The target is the FAS1-like dehydratase domain-containing protein from Roseovarius indicus.

Target sequence: MKVGDVLDRWEGVAEPGKVAEFERAVHRPEKSDVLPPTFLVVLGASFVERLVTEILPVDRTRVVHGEQSYQWLAEVRAGARLQAEAVLADMSEKAGRNGTLRFFTVEITWSSEGRPVCRDRSVVIERVPE

Starting nanobody, numbered sequentially along the chain: QVQLVESGGGLVQAGGSLRLSCAASGSIDNAIATGWYRQAPGKQRELVAAIASNETPFYADSVKGRFTISRDNAKNTVYLQMNSLKPGDTAVYYCNLVRNKDDINLDYWGQGTQVTVSS

Predicted complex (target, then binder):
Amino acid sequence: MKVGDVLDRWEGVAEPGKVAEFERAVHRPEKSDVLPPTFLVVLGASFVERLVTEILPVDRTRVVHGEQSYQWLAEVRAGARLQAEAVLADMSEKAGRNGTLRFFTVEITWSSEGRPVCRDRSVVIERVPE
Amino acid sequence: QVQLVESGGGLVQAGGSLRLSCAASGSIDNAIATGWYRQAPGKQRELVAAIASNETPFYADSVKGRFTISRDNAKNTVYLQMNSLKPGDTAVYYCNLVRNKDDINLDYWGQGTQVTVSS
């Protein structure tokens, strides 16, 4: 596994019913057909958890989910077809007094209609005992 | 550069509660992750709970539903509320903070606080 590798891809639809249910759960009044940005945050977190469990060469019980950041590029409509591509953007490790920290930076590009709409950057940290 | 001090440990009966605090000598605003580990005698140190910079919490399966982690960036403090304690929760609890990987020292540990749960 190398920096630059595509880790996984996902395709789906931002279903209007699920978007409306989500908006009610976070006490947000139903608005136009624009997808709330927080909906993608929830999808991205689930995607990263699957990567940690199934794809990354890590022991899930030793993993801490670290920093997440988002670059919003365009609005997305409820009901839009979405694509996501997860890439290993960085991989490093640092030895310390209490074991080795392994850092995996995952970048997810969310697209709709062939246009990037969000870049989601997540840092996954595995602590490997000595 | 950063010192972490745990407090709130002690002896408690099974079913009881304790709240651990971890005070940092510096800002925790830009910490990538902070959390709590525990180590019982003869066992490896294991992750108990962690909280990311966006305040998303993570819990070990053995403590889900009983423990709650939180952070107060204004006070540079991380908390662990431990409810429904069991004898198996007996351990030394350590606070951990991981800073940005660009820092010279990015991995910080406290000295530990003993938690003992009697049956």

Every structure and every effect described here comes from comparing computed predictions, and none has been measured.

The first mutant changes phenylalanine 58 to tryptophan in the binder's CDR2, and it is predicted to bind the target less avidly than the starting design. Tryptophan keeps the position aromatic while making it bulkier. Neither molecule can be placed reliably on the target, so no contacts explain the decline. The starting design remains the parent, meaning the best design so far and the one each new mutant is made from.

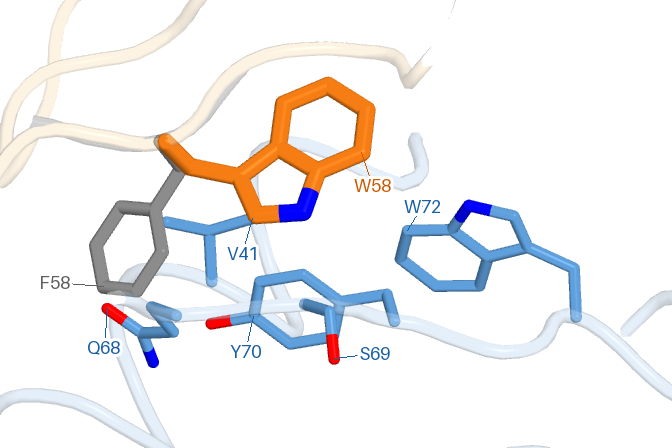
Phenylalanine 58 to tryptophan, overlaid near target Val41, Gln68, Tyr70 and Trp72, with the old side chain gray, the new one orange and the target's residues blue. Dashes in these pictures mark polar contacts in a single prediction; a bond that most other predictions lack is treated as absent in the text.

Carrying phenylalanine 58 to leucine, the binder is expected to attach less firmly. Leucine stays hydrophobic but is smaller and has no ring. The binding geometry is again too uncertain to supply a reason, and the parent keeps Phe58.

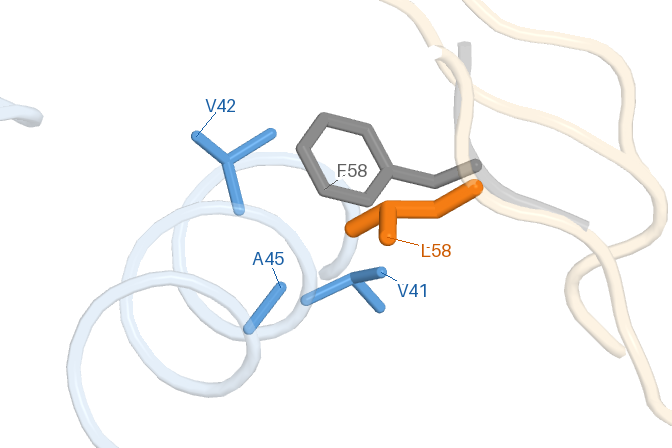
Phenylalanine 58 to leucine, overlaid near target Val41, Val42 and Ala45.

The model says that changing alanine 52 to leucine, also in CDR2, weakens the interface. A methyl group becomes a branched side chain that needs considerably more room. Crowding is one possibility, but without a dependable structure of either complex it is only a guess. The mutation is dropped.

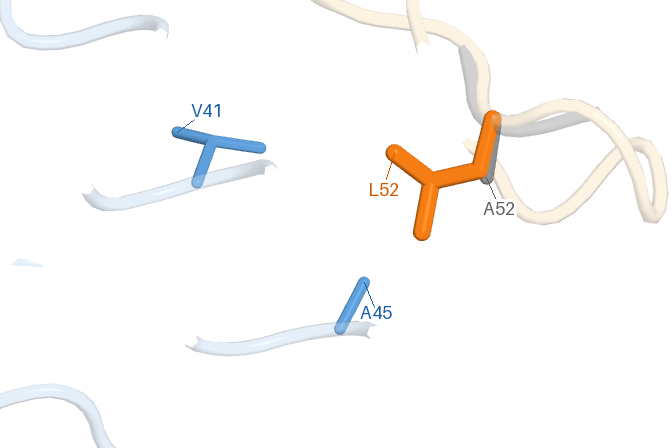
Alanine 52 to leucine, overlaid near target Val41 and Ala45.

In CDR3, the aspartate 103 to glutamine mutant is predicted to bind less avidly than the parent. The mutation removes a negative charge and lengthens the side chain while keeping it polar. With no settled placement before or after, the loss cannot be traced to any target residue, and Asp103 stays in the binder.

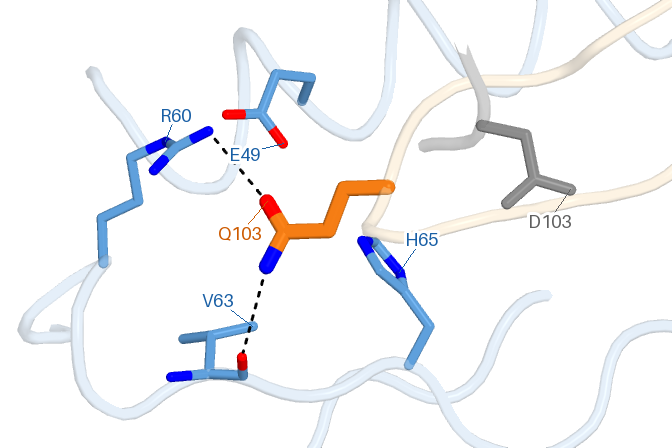
Aspartate 103 to glutamine, overlaid near target Glu49, Arg60, Val63 and His65.

With phenylalanine 58 changed to lysine, the binder is expected to hold the target less firmly. This puts a flexible, positively charged chain in place of the CDR2 ring. How the binder sits on the target is still unresolved, so the cause is unknown, and the parent is unchanged.

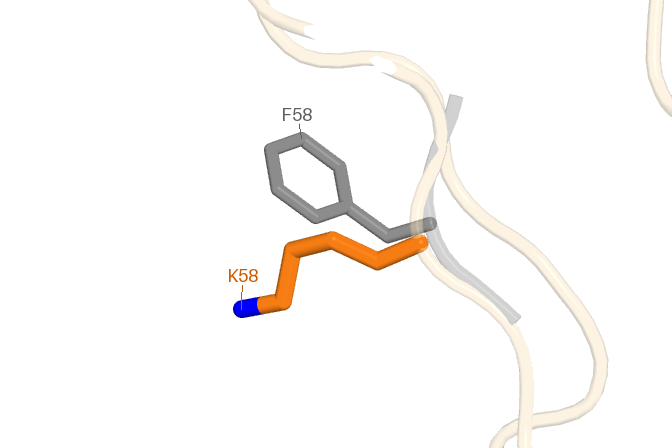
Phenylalanine 58 to lysine, with no target residue near enough to be drawn.

According to the model, alanine 52 to glycine greatly strengthens the interface. Where the parent has no reliable placement, this mutant takes up a defined one, with Gly52 of CDR2 just grazing His65 and Gly66 on a target strand. Glycine has no side chain to offer, so the gain probably comes from what it permits. Removing the methyl group may let CDR2 approach the strand closely, or the freer backbone may adopt a shape that alanine resists. Either reading fits the poorer result with leucine here. The Gly52 mutant becomes the parent.

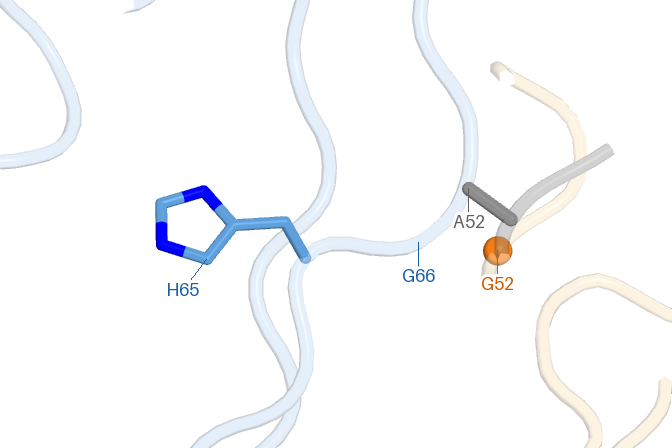
Alanine 52 to glycine, beside target His65 and Gly66.

The lysine 101 to aspartate mutant is predicted to bind far less avidly than this new parent. Lys101 in CDR3 forms a salt bridge with target Asp90 and lies against target Lys94 and Phe103. Lysine suits such a spot because its hydrocarbon stem can pack while its tip pairs with an acid. Aspartate is much shorter and would bring a negative charge toward target Asp90, which may be why the mutant no longer docks in a defined way. The parent keeps Lys101.

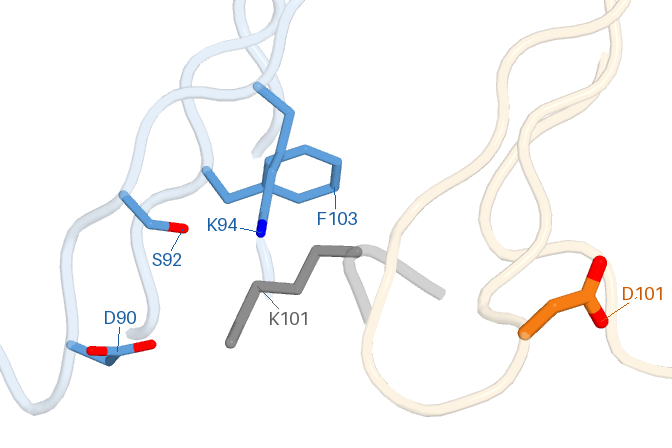
Lysine 101 to aspartate, laid onto the parent complex with target Asp90, Ser92, Lys94 and Phe103.

Carrying lysine 101 to valine, the binder is expected to attach much less firmly, and its placement becomes uncertain. Valine cannot repel target Asp90, but it cannot form the salt bridge either, and it is probably too short to reproduce the packing on target Lys94 and Phe103. Since a neutral replacement also does badly, repulsion alone is unlikely to account for the aspartate result. The position seems to need lysine's reach, its charge or both, and lysine stays.

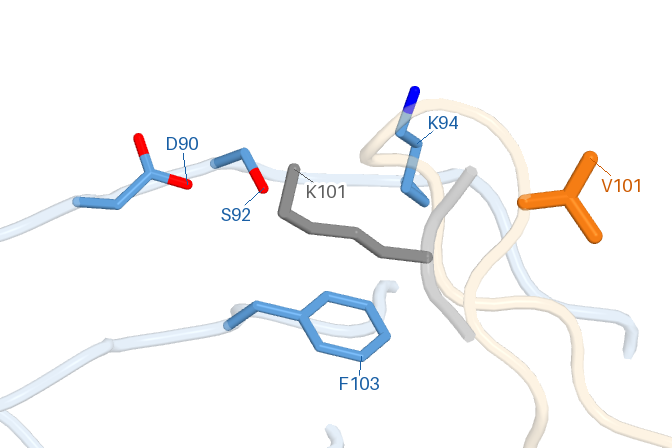
Lysine 101 to valine, laid onto the parent complex with target Asp90, Ser92, Lys94 and Phe103.

The model says phenylalanine 58 to glutamine strengthens the interface. In the parent, the ring rests on Thr61 in a target loop. Glutamine instead hydrogen bonds to the backbone of target Val63 and His65 and packs against Val64 between them. Elsewhere, binder Leu47 loses its contact with target Arg62.

An exposed stretch of strand presents backbone groups that need polar partners, and a glutamine amide can both donate and accept hydrogen bonds. That match plausibly outweighs the lost packing. Tryptophan, leucine and lysine lack this dual ability, although their earlier results come from a parent that still has Ala52. The mutant with Gly52 and Gln58 becomes the parent.

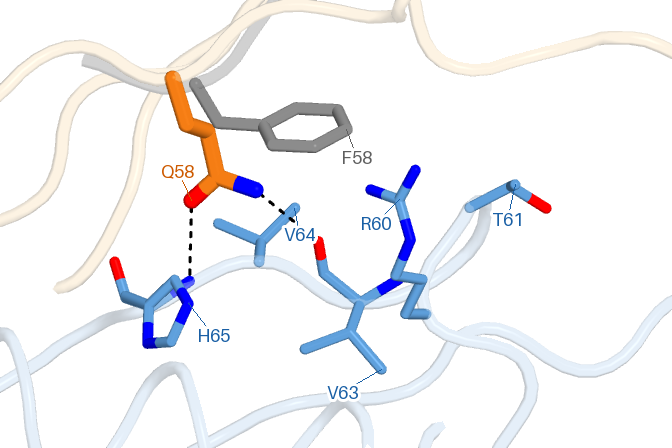
Phenylalanine 58 to glutamine, with target Arg60, Thr61, Val63, Val64 and His65.

The asparagine 100 to tyrosine mutant is computed to bind far less avidly than the parent. Asn100 in CDR3 only brushes target Glu67, yet with tyrosine there the binder has no dependable position on the target. So light a contact does not explain so large a loss. The bulky ring may not fit, or it may disturb the loop that presents the binder's neighboring Lys101. Asn100 is retained.

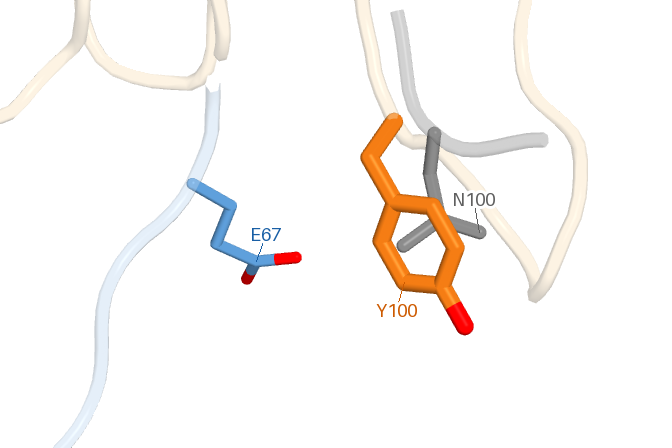
Asparagine 100 to tyrosine, laid onto the parent complex beside target Glu67.

With glutamine 58 changed to isoleucine, the binder is expected to attach less firmly. Isoleucine still packs against target Val64, but its hydrocarbon side chain cannot make the hydrogen bonds to the backbone of target Val63 and His65. Other contacts shift too: binder Asn54 gains packing on target Gln68, binder Gln44 leaves target Pro129, and binder Lys64 comes close to the like-charged target Arg60. These shifts may contribute, but the simplest inference is that packing alone does not replace glutamine's hydrogen bonds. The parent keeps Gln58.

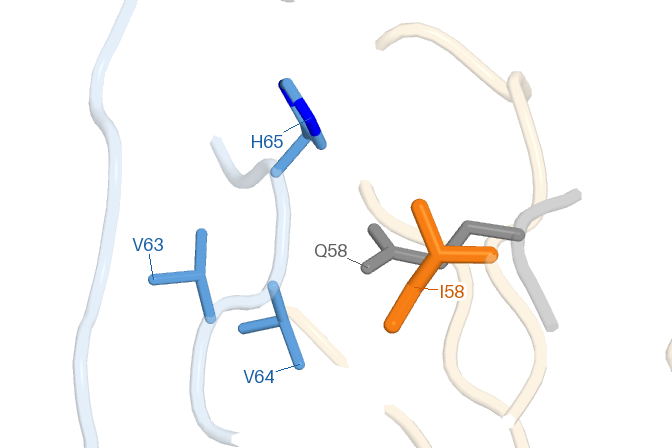
Glutamine 58 to isoleucine, with target Val63, Val64 and His65.

In the model, alanine 50 to aspartate greatly weakens the interface. Ala50 in CDR2 sits against target Val64, and aspartate keeps that contact while adding a hydrogen bond to the backbone of target His65. However, binder Gln58 loses its hydrogen bonds to target Val63 and His65 and now merely packs on the histidine. Binder Gln44 also loses target Pro129, while binder Asn54 gains packing on target Gln68.

The aspartate appears to compete with Gln58 for the same stretch of target backbone, and burying a charge beside a valine may add to the cost. A new hydrogen bond has to be weighed against those it displaces. Ala50 stays.

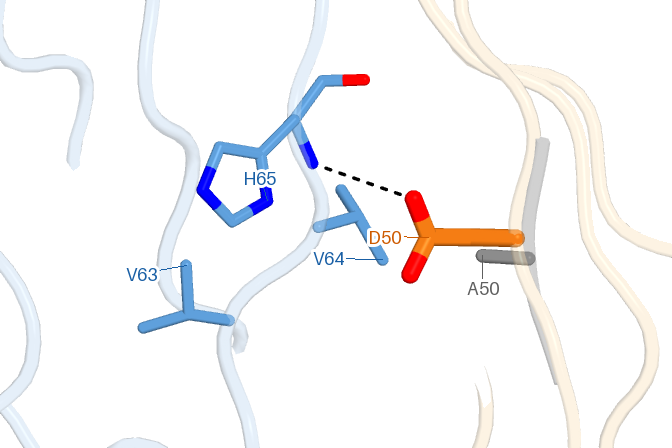
Alanine 50 to aspartate, with target Val63, Val64 and His65.

The glutamine 58 to lysine mutant is predicted to bind much less avidly than the parent, and it can no longer be placed with confidence. Lysine is long enough to reach the target strand at Val63, Val64 and His65, but it can only donate hydrogen bonds, and its charge is costly to take out of water. Together with the isoleucine result, this suggests that the neutral amide is what suits the site. Gln58 is kept.

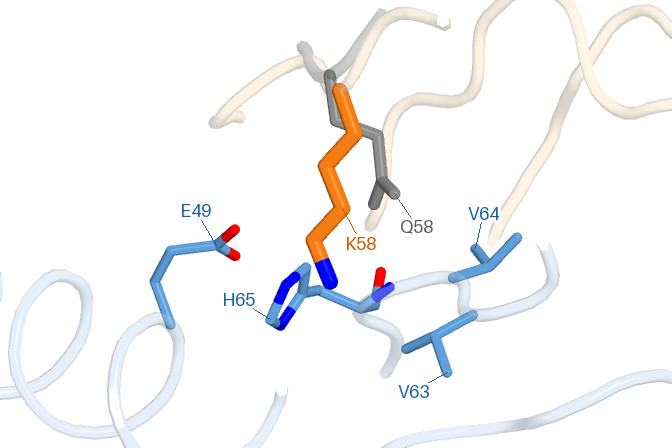
Glutamine 58 to lysine, laid onto the parent complex with target Glu49, Val63, Val64 and His65.

Carrying asparagine 54 to glutamine, the binder is expected to attach with about equal firmness. Asn54 in CDR2 hydrogen bonds to target Gln68, whereas the longer glutamine packs against that same residue. The exchange seems roughly even, perhaps because a hydrogen bond between these side chains offers little over their bonds to water. With no clear gain, the parent keeps Asn54.

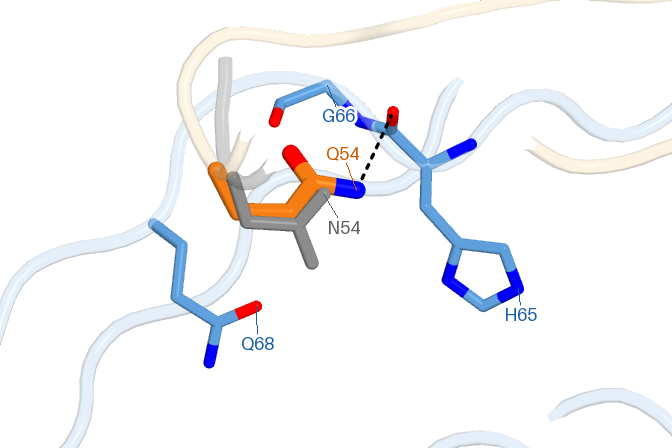
Asparagine 54 to glutamine, with target His65, Gly66 and Gln68.

The model says aspartate 107 to glutamine sharply weakens the interface. Asp107 in CDR3 forms a salt bridge with target Arg127, hydrogen bonds to the backbone of Arg97 in a target loop, and packs against target Gly96 and Leu101. The mutant has no well-defined binding geometry. Glutamine can still make hydrogen bonds, but it is longer and uncharged, so it probably cannot serve both the arginine and the loop as the compact carboxylate does. The mutation is not carried forward.

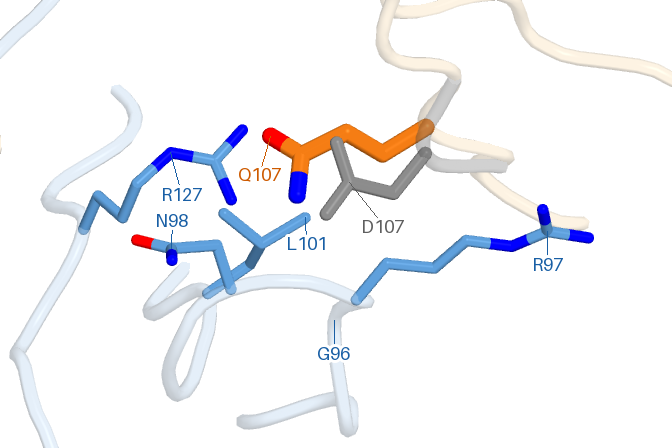
Aspartate 107 to glutamine, laid onto the parent complex with target Gly96, Arg97, Leu101 and Arg127.

In CDR1, the isoleucine 32 to valine mutant is predicted to bind about as well as the parent. Ile32 packs against target Glu67, Phe103 and Ile125. Valine, one carbon smaller, keeps target Glu67 and picks up Gly66 but no longer reaches Phe103 or Ile125. This patch apparently accommodates either branched hydrophobic side chain, and the parent keeps Ile32.

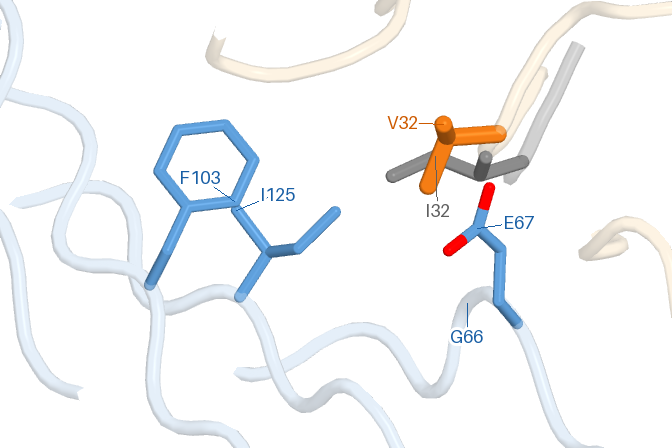
Isoleucine 32 to valine, with target Gly66, Glu67, Phe103 and Ile125.

With aspartate 107 changed to phenylalanine, the binder is expected to attach far less firmly, and its placement is again uncertain. An aromatic ring could in principle lie against target Leu101 or Arg127, but it can make neither the salt bridge to that arginine nor the hydrogen bond to the backbone of target Arg97. A polar and a hydrophobic replacement both do badly, which points to a need for a small, negatively charged side chain. Asp107 stays.

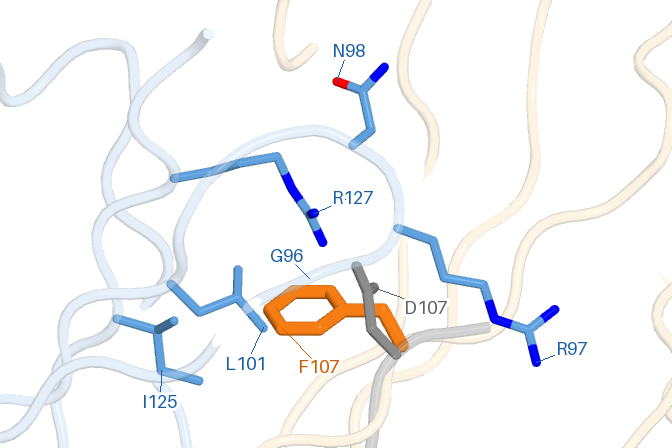
Aspartate 107 to phenylalanine, laid onto the parent complex with target Gly96, Arg97, Leu101, Ile125 and Arg127.

The best design of the series carries alanine 52 to glycine and phenylalanine 58 to glutamine. It is predicted to bind far better than the starting design, and its interface is modelled with confidence.

Final sequence: QVQLVESGGGLVQAGGSLRLSCAASGSIDNAIATGWYRQAPGKQRELVAAIGSNETPQYADSVKGRFTISRDNAKNTVYLQMNSLKPGDTAVYYCNLVRNKDDINLDYWGQGTQVTVSS

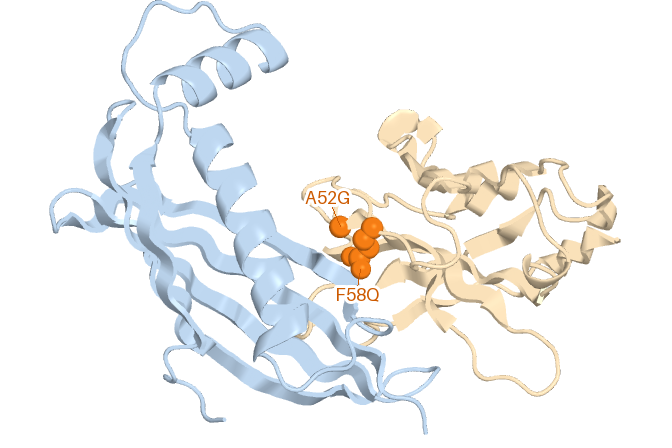
The whole final complex, with the target pale blue, the binder pale orange and the side chains that differ from the start as orange spheres.

The predictions favor a binder that fits closely against the target strand running from Val63 to Gln68. On the binder, that means glycine at 52, where room or backbone freedom seems to matter, and glutamine at 58 to hydrogen bond with the target backbone. A small, uncharged Ala50 packs on target Val64, as does framework Leu47. Binder position 54 accepts either asparagine or glutamine beside target Gln68, and position 32 accepts either isoleucine or valine.

In CDR3, the predictions favor complementary charges with packing around them: a long, positive Lys101 for target Asp90, and a short, negative Asp107 for target Arg127 and the nearby loop backbone. Binder Val98 and Leu106 add hydrophobic contact with target Phe103, and binder Asn96 hydrogen bonds to target Arg127. From the framework, Tyr37 and Trp109 pack against that same arginine, Gln44 rests on target Pro129, and Asp61 pairs with target Arg60. These supporting residues are not mutated in the series, so their individual worth is untested.

The changes the predictions disfavor are a side chain at binder position 52, a hydrophobic or positive replacement for Gln58, an acid at 50, a bulky ring at 100, and loss of the charged side chain at 101 or 107.